# Nanobody design against a HicB family antitoxin

The starting design is a 115-residue nanobody (VHH) with no reliably predicted position on its target, the HicB family antitoxin of a toxin-antitoxin system from Cyanophyceae. All structures and binding effects here are computed, so experiments might show something different.

Target sequence: MTLIANYVKRYSYLVEYSTEDEAYLARCVELGIVAHGETQEEALAAIKTATKVHLQMLKEDSEPLPEPLSLQRFSGKLNLRMSPEKHREIVLRAKALGVSINYYINSRL

Starting nanobody: QVQLQESGGGLVQAGGSLRLSCAASGSTVSDNNTTWYRQAPGKQREWVATMFSSGAKAYASSVEGRFTLSRDNAKNTVYLQMNSLKPEDTAVYYCNLDTKGGQYWGQGTQVTVSS

A model of the two together, with the target as the first chain:
Amino acid sequence: MTLIANYVKRYSYLVEYSTEDEAYLARCVELGIVAHGETQEEALAAIKTATKVHLQMLKEDSEPLPEPLSLQRFSGKLNLRMSPEKHREIVLRAKALGVSINYYINSRL
Amino acid sequence: QVQLQESGGGLVQAGGSLRLSCAASGSTVSDNNTTWYRQAPGKQREWVATMFSSGAKAYASSVEGRFTLSRDNAKNTVYLQMNSLKPEDTAVYYCNLDTKGGQYWGQGTQVTVSS
């Protein structure tokens, strides 16, 4: 199984009906691409085909292939940047509830 | 020999619309995949949308909902309808035909969106 085939198999796909487009939409999360179909099955097949073609184009352009989220490791640590006003709000709300800032933020996701 | 000619570019105000055409000769759009790319000065080439031979369509998230592909097999042409244009859509737009015999490119058509 090629690297492209392995990635296509492991990328995250979201399928939903769009009343605006009167069609099913499938999205490849990692690539930020969308495909349409008359059924859920057609939309999913279309996005997988489009994903394969897109990865082939990236490879031909010598660009890195985005790694599937499912194959990445996440530490659970991240740096947040926000407005000073939002920062003050979070501190105040966490203190008012008697919880840590981390706990407060996590409870609101 | 396979040749592609883009047309329909131009200068338009933000919020406006343009329709690009990619007319092919020497090969058919219905049997092949047709892809639109764009490139702004100083930036990497960006994939925009692909019309597959099957009629399936795929779009980059940055243009989804604003750009629409269509195909006229009798005229051997793929169209890109671009609505709600933004200054960041400013670029030279290229079409690519991916055939069994290789890939073919047009010369490009300039799209300029003023704010």

Residues are numbered sequentially along each chain, without an antibody numbering scheme. Every change is made in the nanobody, and each mutant is compared with the template, meaning the best design up to that point.

## 1. Y59M

Y59, in CDR2, is replaced by a flexible methionine. With the starting pose uncertain, the tyrosine has no known partners on the target. The binder bearing Y59M is predicted to engage the target about as tightly as the template does. Its placement is also unresolved, and the starting design remains the template.

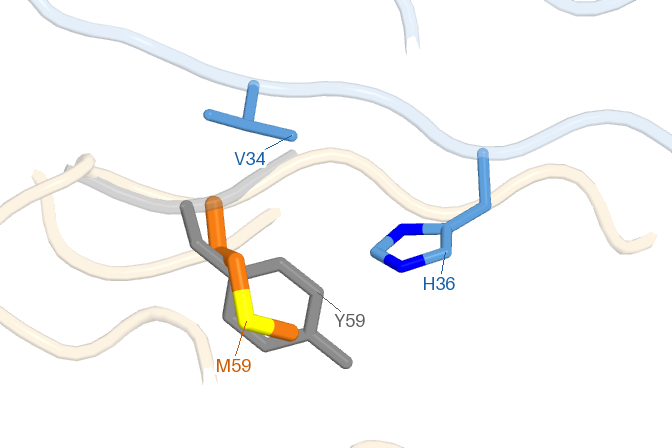
Y59M beside target V34 and H36, with the old side chain in gray, the new one in orange and target residues in blue. Each close-up shows one of several predicted models, with close polar atoms joined by dashes; the text counts only contacts that most of the models share.

## 2. Y59I

The same tyrosine becomes isoleucine, which branches close to the backbone. Following Y59I, predicted binding is reduced. Neither design has a dependable pose, so contacts cannot explain the loss. The change is dropped.

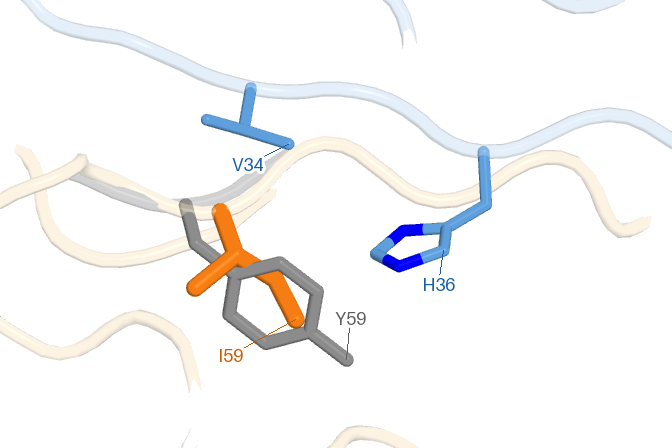
Y59I, shown with target V34 and H36.

## 3. K57L

CDR2 residue K57, whose contacts are likewise undefined, gives up its positive charge to become leucine. The modelled interaction loses strength against the template. The mutant has no settled placement either, which leaves the cause open, and K57 stays.

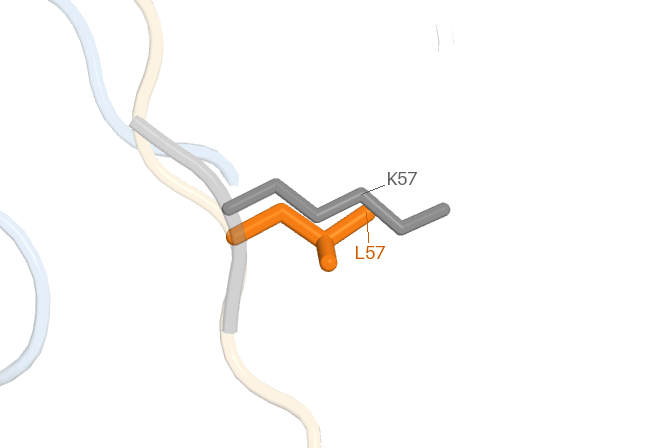
K57L, with no target residue near enough to be drawn.

## 4. F52Q

F52, another CDR2 residue without assignable contacts, trades its aromatic ring for the neutral amide of glutamine. Predicted engagement of the target intensifies.

The nanobody now takes up a well-defined pose. Its Q52 lies against A46 and T49 on a target helix and forms a hydrogen bond to the backbone of A46. A slender, flexible side chain probably fits this helical surface more easily than a rigid ring. The F52Q mutant becomes the template.

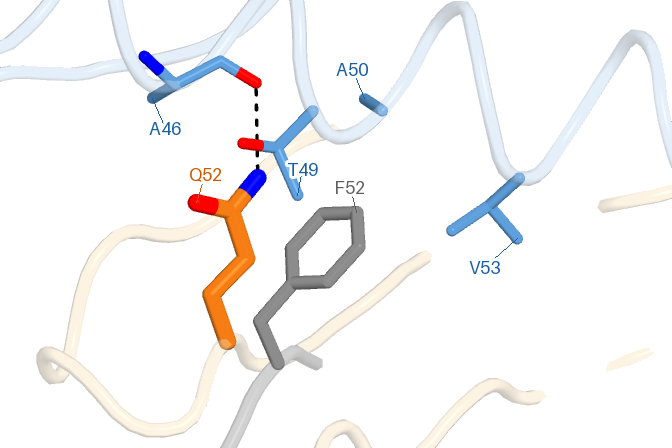
F52Q with target A46, T49, A50 and V53.

## 5. T35V

T35, in CDR1, only grazes target V53. Valine keeps its shape but puts a methyl group in place of the hydroxyl. The binder bearing T35V is predicted to engage the target far less tightly than the template does.

The mutant can no longer be placed with confidence. So light a contact hardly accounts for this, although the hydroxyl may help to organize the nanobody's own binding surface. T35 is retained.

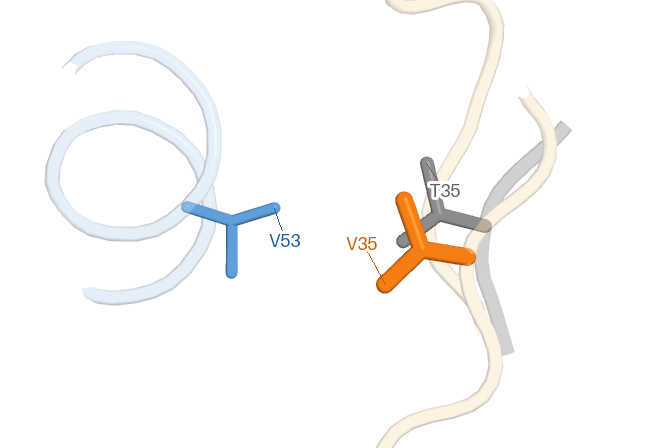
T35V next to target V53.

## 6. Q52M

Q52, which rests on target A46 and T49 and hydrogen-bonds to the A46 backbone, becomes methionine. Following Q52M, computed binding is essentially unaltered.

M52 lacks the hydrogen bond but still covers A46 and T49, and it also reaches target A50. The added nonpolar contact may compensate, or the fit of an uncharged, flexible chain may matter more than the bond. The template keeps Q52.

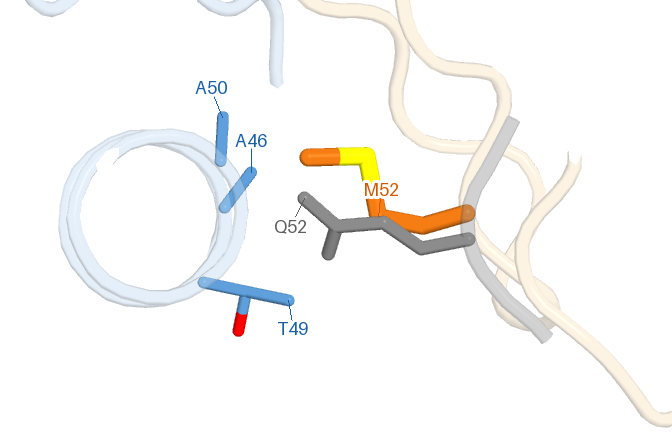
Q52M with target A46, T49 and A50.

## 7. Y59E

In the current template, Y59 forms a backbone-to-backbone hydrogen bond with V34 on a target strand and leans on target H36. Here it becomes glutamate. The modelled interaction gains strength over the template.

E59 preserves the backbone bond, sits against V34 and forms a hydrogen bond with H36. Elsewhere, nanobody E64 is no longer close to the similarly charged D21 of the target. Either the new bond or the relief of repulsion could contribute. The template is now F52Q/Y59E.

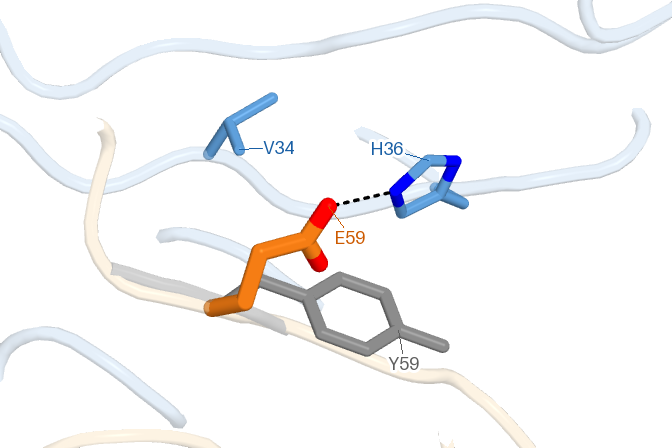
Y59E alongside target V34 and H36.

## 8. Q52E

Glutamate replaces Q52, putting a negative charge on the side chain that meets target A46 and T49 and bonds to the A46 backbone. Predicted engagement of the target wanes sharply.

E52 still touches both residues, but the hydrogen bond is gone, as expected for a carboxylate with no hydrogen to donate. Methionine manages without that bond, so the likelier cost is holding a charge against the helix with nothing to balance it. The change is discarded.

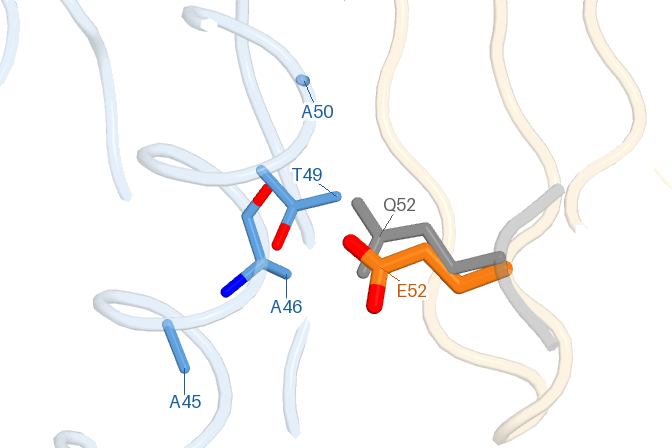
Q52E with target A45, A46, T49 and A50.

## 9. T50M

T50, in CDR2, makes only marginal contact with target V53 and is exchanged for the longer methionine. The binder bearing T50M is predicted to engage the target far more tightly than the template does.

M50 settles against both A50 and V53 of the target helix. Its nonpolar, bendable chain appears to fill space that threonine is too short to reach, burying more hydrophobic surface. The change is carried forward, making T50M/F52Q/Y59E the template.

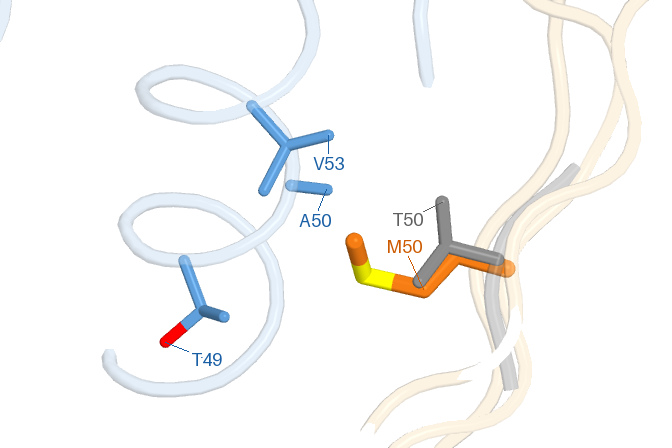
T50M with target T49, A50 and V53.

## 10. E59P

Proline takes the place of E59, which touches target V34, pairs with its backbone and hydrogen-bonds to target H36. Following E59P, predicted binding is greatly reduced.

No reliable pose remains. Proline has no backbone amide hydrogen and restricts the shape of the chain, so it probably breaks the pairing with V34 that both tyrosine and glutamate support. The template is unchanged.

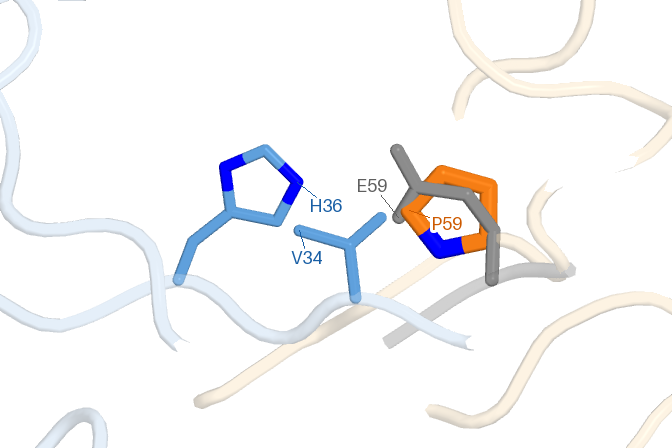
E59P laid onto the template's pose, with target V34 and H36.

## 11. A58I

CDR2 residue A58, which sits against A35 on the target strand, is enlarged to isoleucine. The modelled interaction loses a great deal of strength against the template.

The mutant's position on the target becomes uncertain. Residue 58 adjoins the backbone pairing at residue 59, where the chains run close together, and a bulky branched group plausibly forces them apart. Alanine is kept.

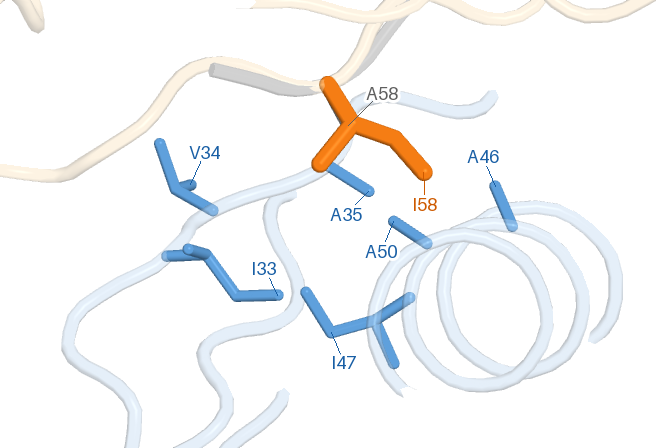
A58I laid onto the template's pose, among target I33, V34, A35, A46, I47 and A50.

## 12. Q52L

Leucine is substituted for Q52, removing the amide from a residue that bonds to the target's A46 backbone and contacts A46 and T49. Predicted engagement of the target persists almost unchanged.

L52 lies on the same helix residues, and nanobody A56 picks up a contact with target E42. As with methionine, this suggests that an uncharged side chain of moderate size can do without the hydrogen bond. Q52 remains in the template.

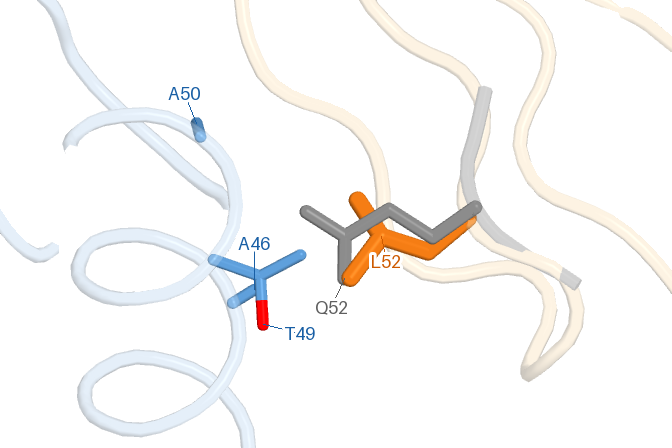
Q52L beside target A46, T49 and A50.

## 13. T35F

T35, still just brushing target V53, becomes the much larger phenylalanine. The binder bearing T35F is expected to engage the target far less tightly than the template does.

The prediction gives no trustworthy pose, and the change is dropped. Crowding by the ring is possible, but the similarly sized valine also fails to replace threonine. The shared cause may be loss of the hydroxyl, though the target contacts do not establish this.

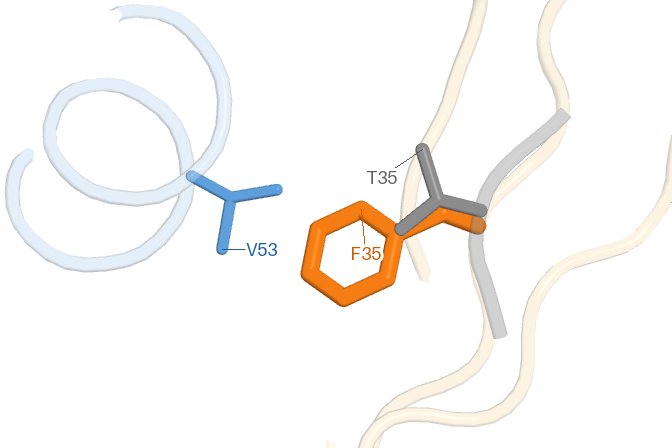
T35F next to target V53.

## 14. E59Y

This change restores the original tyrosine at position 59, where glutamate contacts target V34, pairs with its backbone and hydrogen-bonds to target H36. Following E59Y, computed binding is about the same.

Y59 keeps the backbone bond and rests on H36, while nanobody E64 again comes near target D21. The advantage of glutamate in mutant 7 is therefore not evident once M50 is present. Perhaps a firmer hold on the helix makes this side chain less decisive. The template retains E59.

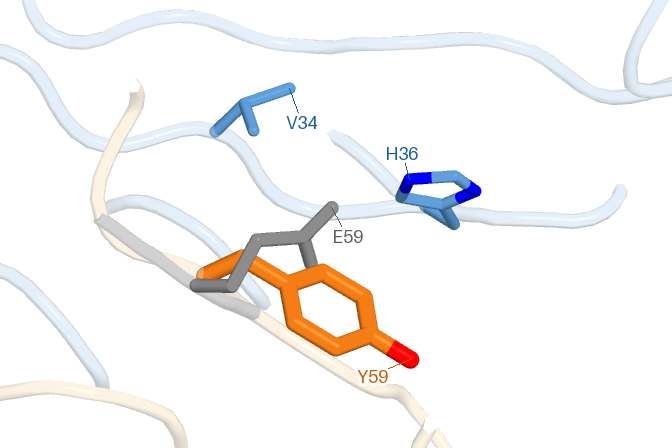
E59Y with target V34 and H36.

## 15. M50F

Nanobody M50, seated on target A50 and V53, is replaced by phenylalanine, which is also nonpolar but broader and stiffer. The modelled interaction is much weaker than that of the template.

F50 touches target T49 as well as A50 and V53, but nanobody Q52 loses both its hydrogen bond and its packing with target A46. The ring seems to make room for itself at the expense of the neighbouring fit along the helix. M50 stays.

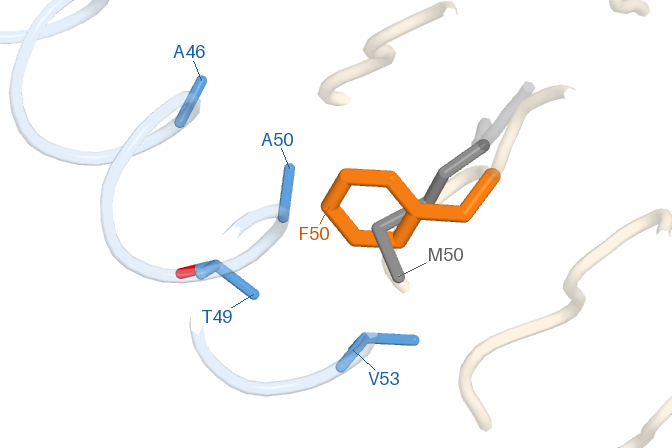
M50F with target A46, T49, A50 and V53.

## 16. Q52R

Q52, bonded to the backbone of target A46 and lying against A46 and T49, becomes the long, positively charged arginine. Predicted engagement of the target wanes.

R52 spreads over target A45, A46 and T49 without the backbone hydrogen bond, and nanobody M50 gains a contact with T49. Together with Q52E, this suggests that the site disfavors either charge, although arginine's length may also count against it. The change is not kept.

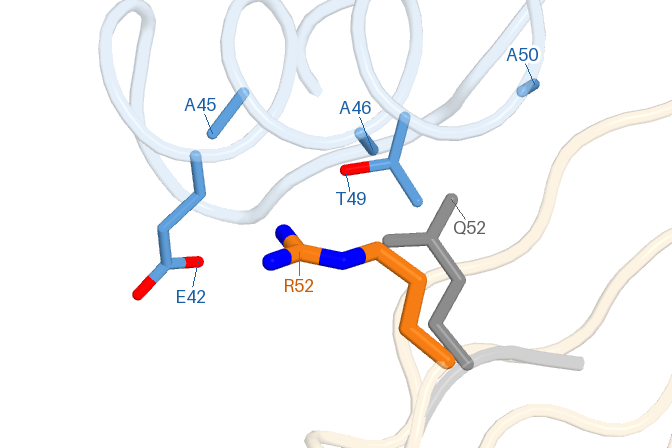
Q52R with target E42, A45, A46, T49 and A50.

## The final design

The best design is T50M/F52Q/Y59E. It has a confidently modelled interface and is predicted to bind far better than the starting nanobody.

Final sequence: QVQLQESGGGLVQAGGSLRLSCAASGSTVSDNNTTWYRQAPGKQREWVAMMQSSGAKAEASSVEGRFTLSRDNAKNTVYLQMNSLKPEDTAVYYCNLDTKGGQYWGQGTQVTVSS

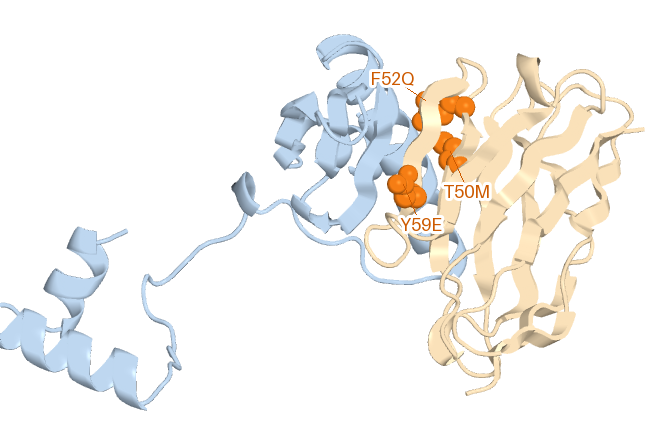
The whole final complex, with the target in pale blue, the nanobody in pale orange and the side chains that differ from the start as orange spheres.

## What this target wants from a binder

The predictions favor a binder that pairs with the target strand from G32 to H36 while covering the adjacent helix. Along the strand, the backbones of nanobody K57, E59 and S61 hydrogen-bond to those of target H36, V34 and G32, respectively. Nanobody E64 adds a salt bridge to target R27. This stretch favors a small residue at position 58 and one capable of backbone pairing at 59, where glutamate and tyrosine perform similarly once M50 is present.

On the helix, position 50 is best served by a long, flexible, nonpolar side chain, with methionine reaching target A50 and V53. Position 52 favors an uncharged, medium-sized residue against target A46 and T49, and glutamine, methionine and leucine all suit it. Threonine is preferred at position 35 despite its slight contact.

The nanobody framework completes the modelled interface, although no mutant tests its contribution. W47 lies against target I33, A50, H54 and M57, Y37 meets target M57, and Q44 touches target E63. Nanobody R45 forms salt bridges with target E60 and D61.

The predictions argue against phenylalanine at binder positions 50 and 52, either charge at 52, bulk at 58, proline at 59, and valine or phenylalanine at 35. Leucine at 57 and isoleucine at 59 are also disfavored, but that evidence comes only from designs without a settled pose.